# Mutating a nanobody against an MmcQ/YjbR family protein

The target is an MmcQ/YjbR family DNA-binding protein from Actinomycetes.

Target sequence: MIGYEDVREWVLALPGCREVFVGEWGRFTLRVGEKVLVLGHEGEHAVTVKASREEQAMLLERAPEVYSKAPYVGRFGWVLVDLAKADPDELREIVEDAWRGTAPKKLVREHDGTS

Starting nanobody, numbered sequentially along the chain: QVQLVESGGGLVQAGGSLRLSCAASGRTDSIDQVGWFRQAPGKEREIVGAIFWSSGYTYYADSVRGRVTISRDYAQNTVYLQMNSLKPEDTAVYYCAALTLDIDESDGGLYLSEYWGQGTQVTVSS

Structure prediction before any mutation:
């Protein structure tokens, strides 16, 4: 069973990523530069992760007990993930794909070229 | 793009109760949370509690836990703060605030914004 701290560890291991706490609201954001990849909240066992609409549709069809459209931003492909039910390997891949789709392309190429 | 108007403040005796209202208008579909905050003279503003717009999940500061309840009327786009067993140290200006999530269509990025009401005074006398 995974929690926000596991997702945080995965994101912070990726180039250019950082965590920003959003004021008094208990919102954690995991970002590459200034762009948000993952939203968390200290009072929830869930994260909201950036994905494409196509990827969102596949996740919702395959595992609707784990993945749902995020409130409001889900119309842009963002996915709400139940961390109690998520498969760790799958979620890690989703997070890394979010990073690849969001990070500066030079940074992605450098990362992929060294692995 | 979200406007918030508080009401219901006033003078109340210690041990009494008071209900504050926060009416939201504008782009309310982008709201992530609505929160109640307070600021006593000479003190930093602190959260009292908040409600998630979509789920209705609530959370509260330890200093008020058990004495306050936040609720929402979805039909009226209004959030309430019910305060019970009030103490003189609860005296403050109470603010309603919203945290919103939106997508910048130019770059696809998600950003967070805060919108604040003007505040309503609550005074608890002994």
């Amino acid at each position: 069973m995974i929690g926000y701290e596991d997702v945080r560890e995965w994101v912070l291991a990726l180039p250019g990523c950082r965590e920003v706490f959003v004021g008094e609201w208990g919102r954690f954001t995991l970002r590459v530069g200034e762009k948000v990849l993952v939203l968390g909240h200290e009072g929830e066992h869930a994260v909201t992760v950036k994905a494409s609409r196509e990827e969102q549709a596949m996740l919702l069809e395959r595992a609707p007990e784990v993945y749902s459209k995020a409130p409001y931003v889900g119309r842009f492909g963002w996915v709400l993930v139940d961390l109690a039910k998520a498969d760790p390997d799958e979620l890690r891949e989703i997070v890394e794909d979010a990073w690849r789709g969001t990070a500066p392309k030079k940074l992605v190429r450098e990362h992929d070229g060294t692995s | 793009q979200v406007q918030l108007v508080e009401s219901g403040g006033g003078l109340v005796q210690a041990g009494g109760s008071l209900r504050l209202s926060c009416a939201a208008s504008g782009r309310t579909d982008s709201i992530d949370q609505v929160g109640w905050f307070r600021q006593a003279p000479g003190k930093e503003r602190e959260i009292v509690g908040a409600i998630f717009w979509s789920s209705g999940y609530t959370y509260y500061a330890d200093s008020v836990r058990g004495r306050v309840t936040i609720s929402r009327d979805y039909a009226q786009n209004t959030v309430y703060l019910q305060m019970n067993s009030l103490k003189p140290e609860d005296t403050a200006v109470y603010y309603c605030a919203a945290l919103t999530l939106d997508i910048d269509e130019s770059d696809g990025g998600l950003y967070l914004s805060e919108y604040w009401g003007q505040g309503t005074q609550v005074t608890v006398s002994s």

All structures and binding outcomes here come from computation, not from experiment.

## Step 1

How does the starting binder respond to S30P in CDR1 with A98K, L99E and I103Y in CDR3?

Result: The variant scores below the starting design, which remains the incumbent. Pro30 still rests on target Tyr72, and Lys98 only grazes target Trp25. Glu99 stays against Trp25 and adds a salt bridge to target Arg27. However, Tyr103 keeps target Phe76 and Trp78 while losing Val73, which binder Leu110 also leaves. Poorer nonpolar packing may outweigh the new charge pair, though no mutation is isolated.

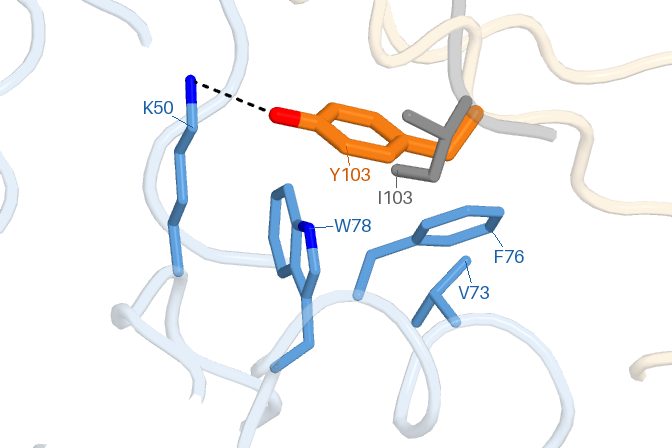
I103Y beside target Lys50, Val73, Phe76 and Trp78, with the old side chain gray, the new one orange and the target blue. Here and below, any dashes link polar atoms that lie close in one sampled model; the discussion ignores those that don't recur across predictions.

## Step 2

What does S54G in CDR2 do?

Result: Predicted binding is about the same, and the incumbent stays. Binder Ser54 lies against target Pro71, whereas glycine, lacking a side chain, makes no lasting contact. That touch appears to contribute little.

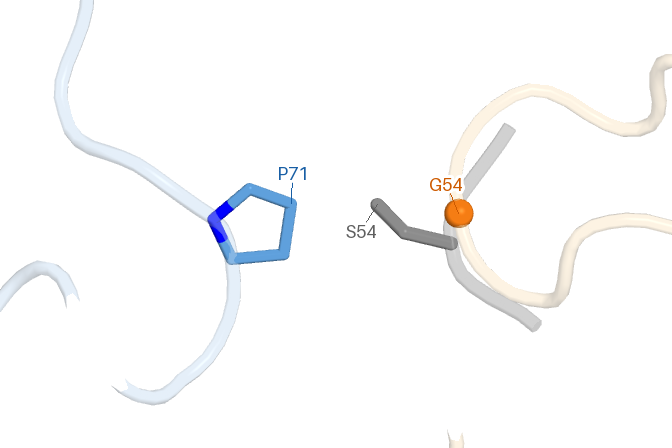
S54G beside target Pro71.

## Step 3

How does L99R in CDR3 fare?

Result: The variant is less likely to bind, by the model, and is dropped. Arginine packs against target Trp25 as leucine does, while binder Asp107 stops packing on target Lys35. Compact, nonpolar leucine probably suits the tryptophan ring better, and the added positive charge may sit poorly near target Arg27.

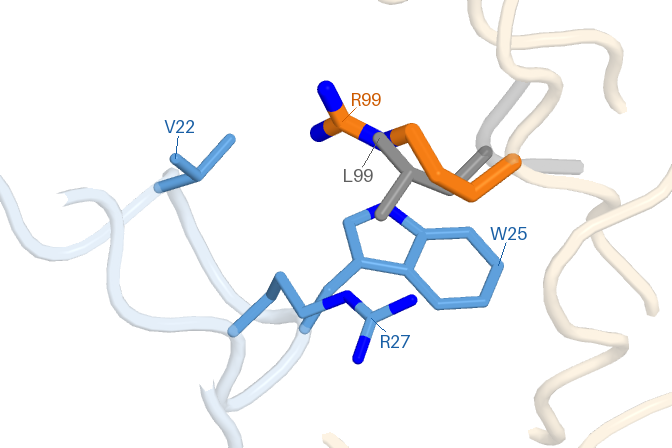
L99R with target Val22, Trp25 and Arg27.

## Step 4

What follows from S30A in CDR1?

Result: It brings a predicted gain and becomes the incumbent. Both serine and alanine lie against target Tyr72, and the salt bridge from binder Arg45 to target Glu24 disappears, so the contacts do not explain the gain. Possibly a methyl group suits the ring better than a hydroxyl does.

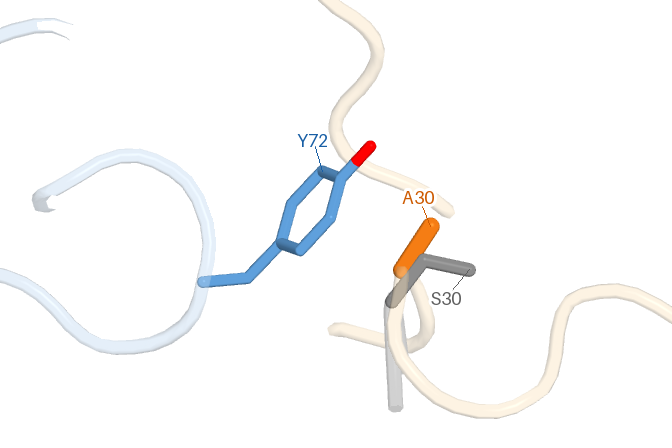
S30A beside target Tyr72.

## Step 5

What happens with D32R and V34P in CDR1 plus L99Y and L112E in CDR3?

Result: The variant scores far below the incumbent and is discarded. Binder position 32 trades its salt bridge with target Arg27 for a hydrogen bond to target Thr48, and Pro34 loses valine's faint touch on target Trp25. Tyr99 spreads across target Trp25, Arg27 and His41, hydrogen bonding to the histidine. Glu112 leaves target Thr29 to pair with Arg27.

The new contacts evidently fail to compensate. Losing Asp32's pairing could matter, as could a proline straining the backbone, but the effects cannot be separated.

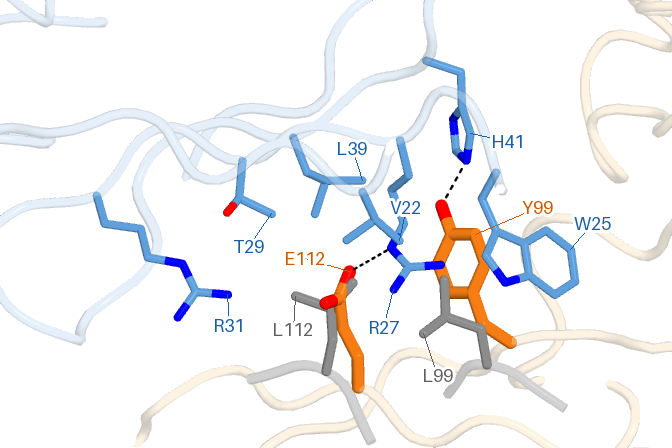
L112E and L99Y among target Val22, Trp25, Arg27, Thr29, Leu39 and His41.

## Step 6

Does T100V in CDR3 make a difference?

Result: The variant scores level with the incumbent and is not kept. Neither threonine nor the similarly shaped valine holds a contact with the target, so the hydroxyl seems unimportant.

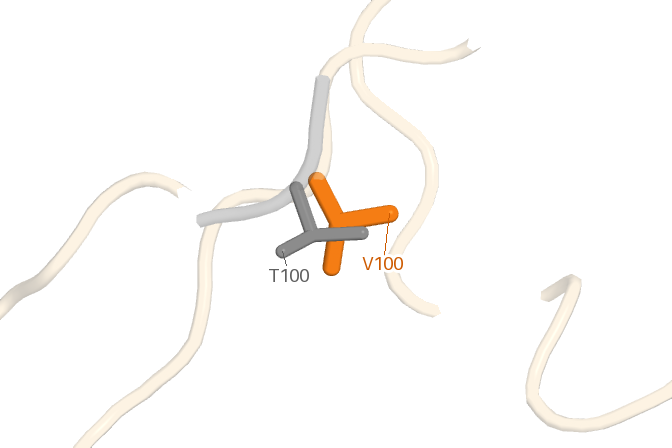
T100V, with no target residue near enough to draw.

## Step 7

How do F52N and S54D in CDR2 fare alongside A97M and E105K in CDR3?

Result: The predicted loss is large, so the incumbent stands. Asn52 replaces aromatic packing on target His41 with a hydrogen bond to target Glu44. Asp54 and Met97 keep their respective target partners, Pro71 and Trp25, but Lys105 loses glutamate's contact with target Phe76. The salt bridge from binder Asp107 to target Lys35 also goes. Lost packing or crowding by methionine could contribute, though no single cause is established.

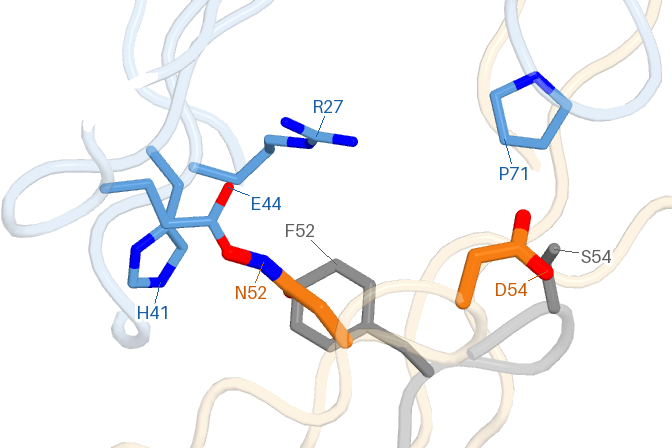
F52N and S54D with target Arg27, His41, Glu44 and Pro71.

## Step 8

What comes of combining D29F in CDR1, F52R and Y57R in CDR2, and D102F in CDR3?

Result: This design is expected to be a stronger binder and takes over as the incumbent. Phe29 stays on target Tyr72, giving up the salt bridge that aspartate makes with target Arg75 in the preceding incumbent. Arg52 exchanges packing on target His41 for a salt bridge with Glu44, despite approaching the like charge of target Arg27. Arg57 hydrogen bonds to the backbone of target Gly43 and lies against Glu44, where the outgoing tyrosine has no stable contact. Phe102 merely brushes Tyr72.

Positive charge plausibly suits the acidic Glu44 loop, but this step credits only the group.

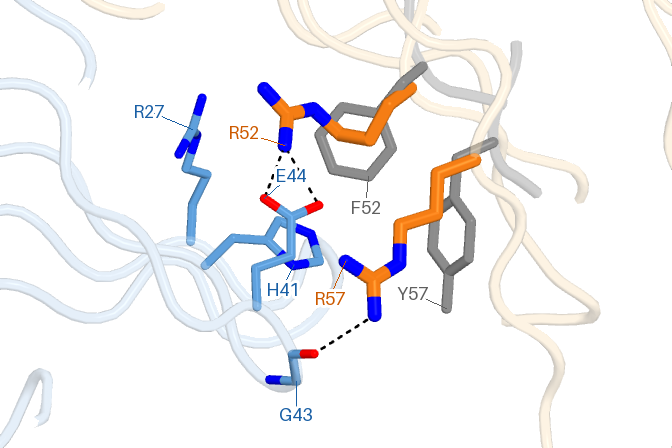
F52R and Y57R with target Arg27, His41, Gly43 and Glu44.

## Step 9

What is the effect of D32S in CDR1?

Result: The model finds the variant less likely to bind, and Asp32 stays. Short, neutral serine hardly reaches target Arg27, so the salt bridge is lost. Binder Arg27 and Ala30 also lose their contacts with target Tyr72, suggesting that the charge pair helps position CDR1.

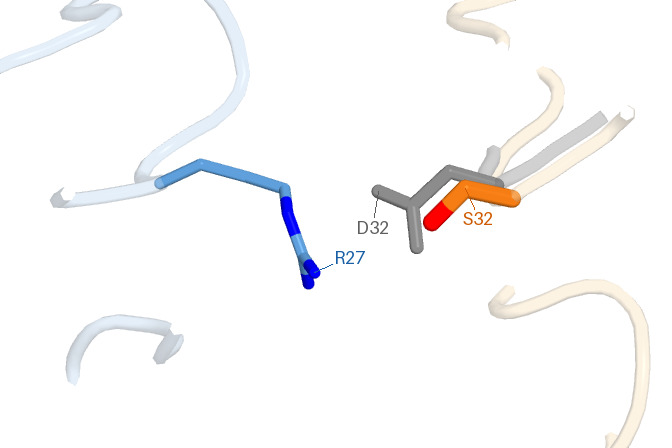
D32S beside target Arg27.

## Step 10

How does S113P in CDR3 compare?

Result: It scores above the incumbent and replaces it. Neither residue steadily touches the target, so the effect is probably indirect. Binder Leu99 now reaches target Val22 and binder Leu112 meets target Leu39, although binder Leu110 leaves target Val73. Binder Glu114 also escapes the like charge of target Glu24. Proline restricts the backbone and may hold CDR3 in a better-fitting shape.

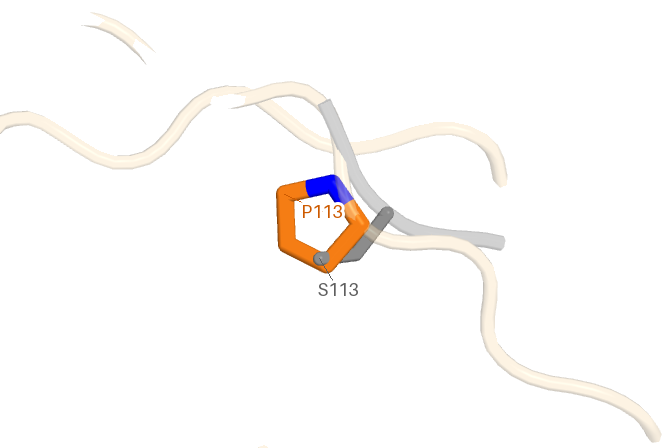
S113P, with no target residue within drawing range.

## Step 11

What does S54I in CDR2 change?

Result: There is no clear predicted gain or loss, and serine stays. Isoleucine rests on target Pro71 just as serine does, and binder Arg57 picks up packing on target Glu44. Together with step 2, this suggests that side-chain size matters little here.

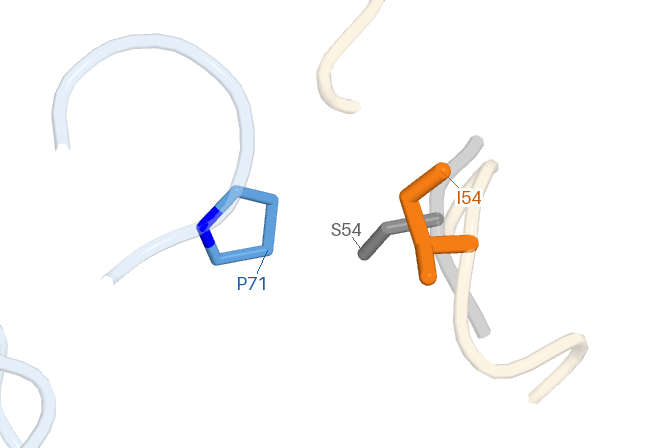
S54I beside target Pro71.

## Step 12

What happens when F29D in CDR1 and R57Y in CDR2 accompany I103V and G109N in CDR3?

Result: The combination is expected to be a weaker binder and is set aside. Asp29 still meets target Tyr72, but binder Leu101 loses that ring. Tyr57 packs on target Gly43 without arginine's backbone hydrogen bond. Val103 retains target Val73 and Phe76, and Asn109 makes fuller contact with target Lys35 than glycine does. The two reversions are plausible causes, though neither is tested alone here.

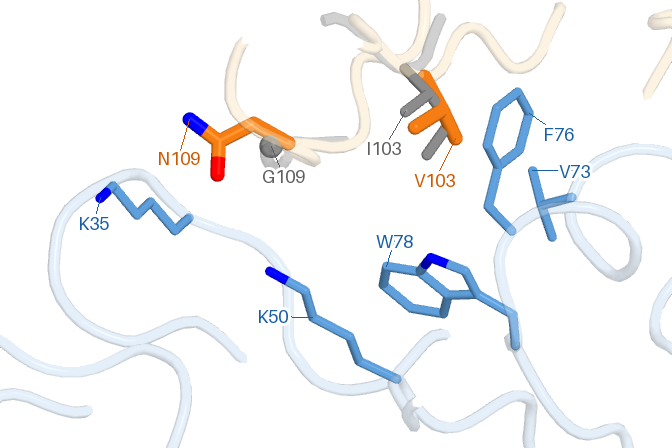
I103V and G109N with target Lys35, Lys50, Val73, Phe76 and Trp78.

## Step 13

How does F29L in CDR1 turn out?

Result: It scores far below the incumbent, so Phe29 remains. Phenylalanine packs against target Tyr72, whereas the leucine variant cannot be placed reliably on the target, leaving no contacts to compare. Ring-to-ring packing may help, but earlier designs dock with aspartate here, so losing the ring does not explain so large a drop.

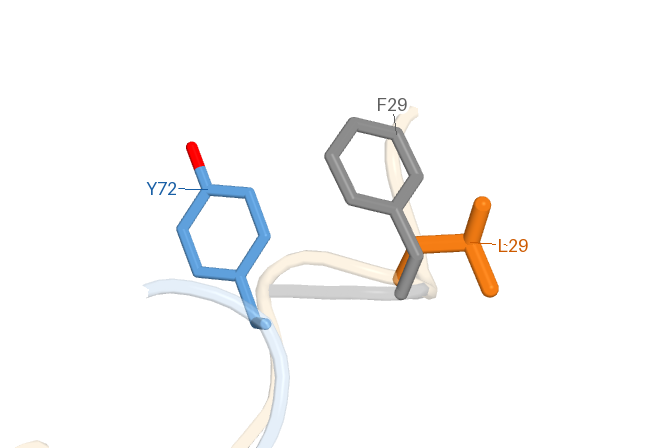
F29L overlaid on the incumbent's pose, beside target Tyr72.

## Step 14

What does D107Y in CDR3 do?

Result: The variant is about as likely to bind, by the model, and is not adopted. Both residues make a backbone hydrogen bond with target Lys35, and tyrosine adds packing against it. A bond made through the main chain can survive a side-chain swap, which may explain the tolerance.

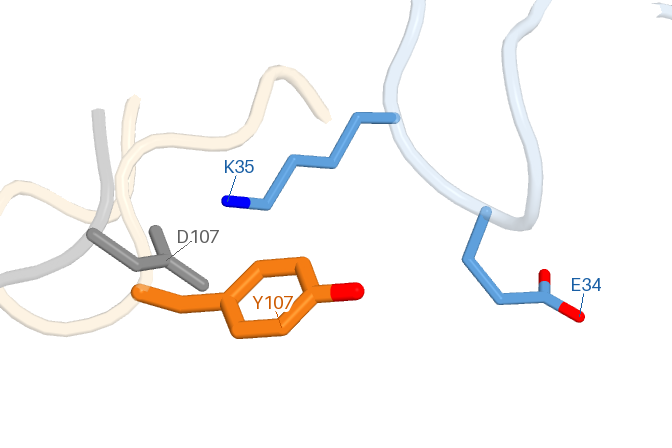
D107Y with target Glu34 and Lys35.

## Step 15

What is the outcome of G35Q in CDR1?

Result: A large predicted loss leaves the incumbent in place. Binder Gly35 lightly touches target Trp25, and the glutamine variant yields no trustworthy bound arrangement. The likely explanation is that glycine leaves room for the bulky tryptophan and glutamine fills it.

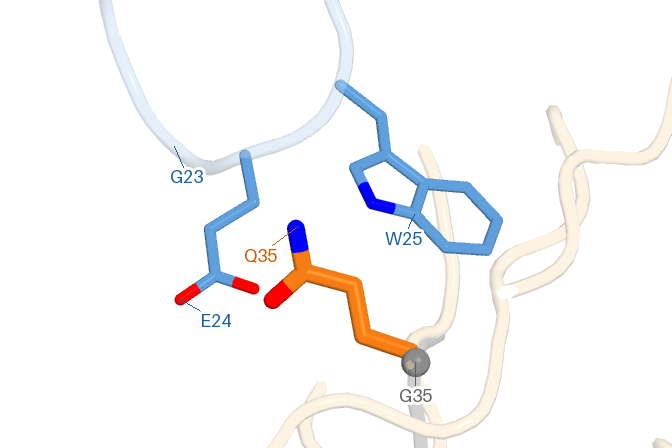
G35Q with target Gly23, Glu24 and Trp25.

## Step 16

How does R57Y in CDR2 fare by itself?

Result: It is expected to be a weaker binder, so Arg57 stays. Arginine hydrogen bonds to the backbone of target Gly43, while tyrosine only skims target His41, Gly43 and Glu44. A flexible, positive hydrogen-bond donor seems to suit this acidic loop better. This supports a role for position 57 in steps 8 and 12.

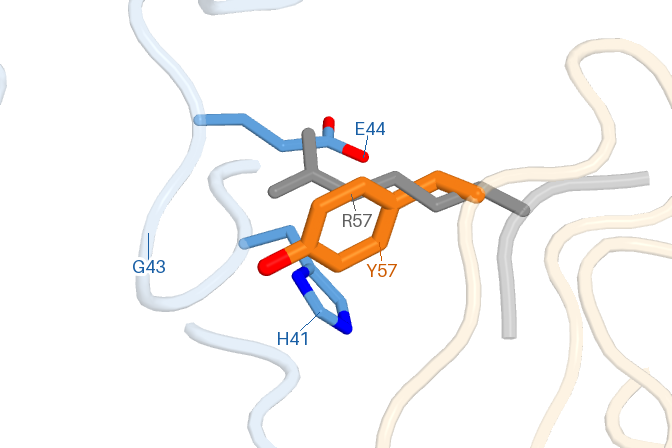
R57Y with target His41, Gly43 and Glu44.

## The best design and what the target wants

The best design is the incumbent from step 10, carrying D29F, S30A, F52R, Y57R, D102F and S113P. It scores far above the starting nanobody, and its interface is predicted with confidence.

Final sequence: QVQLVESGGGLVQAGGSLRLSCAASGRTFAIDQVGWFRQAPGKEREIVGAIRWSSGRTYYADSVRGRVTISRDYAQNTVYLQMNSLKPEDTAVYYCAALTLFIDESDGGLYLPEYWGQGTQVTVSS

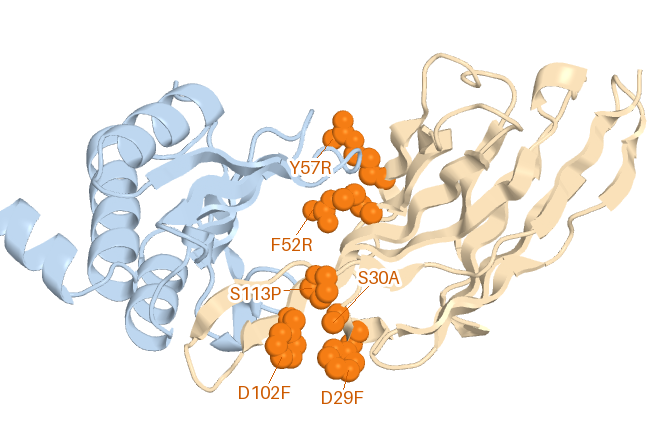
The whole final complex, with the target pale blue, the binder pale orange and the side chains that differ from the start as orange spheres.

The predictions favor a close-fitting, largely nonpolar cradle for target Trp25. Binder Phe37, Ala50, Ala97 and Leu99 line it, Gln33 and Glu114 add hydrogen bonds, and Gly35 appears to leave the necessary space. Target Tyr72 is met by binder Phe29, a small Ala30 and a hydrogen bond from binder Arg27. In CDR3, Leu101, Ile103, Leu110 and Leu112 together cover target Val36, Leu39, Tyr72, Val73, Phe76 and Trp78, perhaps helped by the rigidity of Pro113.

The model also favors matched charges: binder Asp32 against target Arg27, and binder Arg57 at the Gly43–Glu44 loop. Binder Arg52 pairs with that glutamate too, though its contribution is never isolated.

Binder positions 54, 100 and 107 tolerate the single mutations tried, without predicted benefit. The predictions argue against glutamine at 35, leucine at 29, serine at 32, arginine at 99 and tyrosine at 57, and they give no reason to assume that an added contact makes a stronger binder.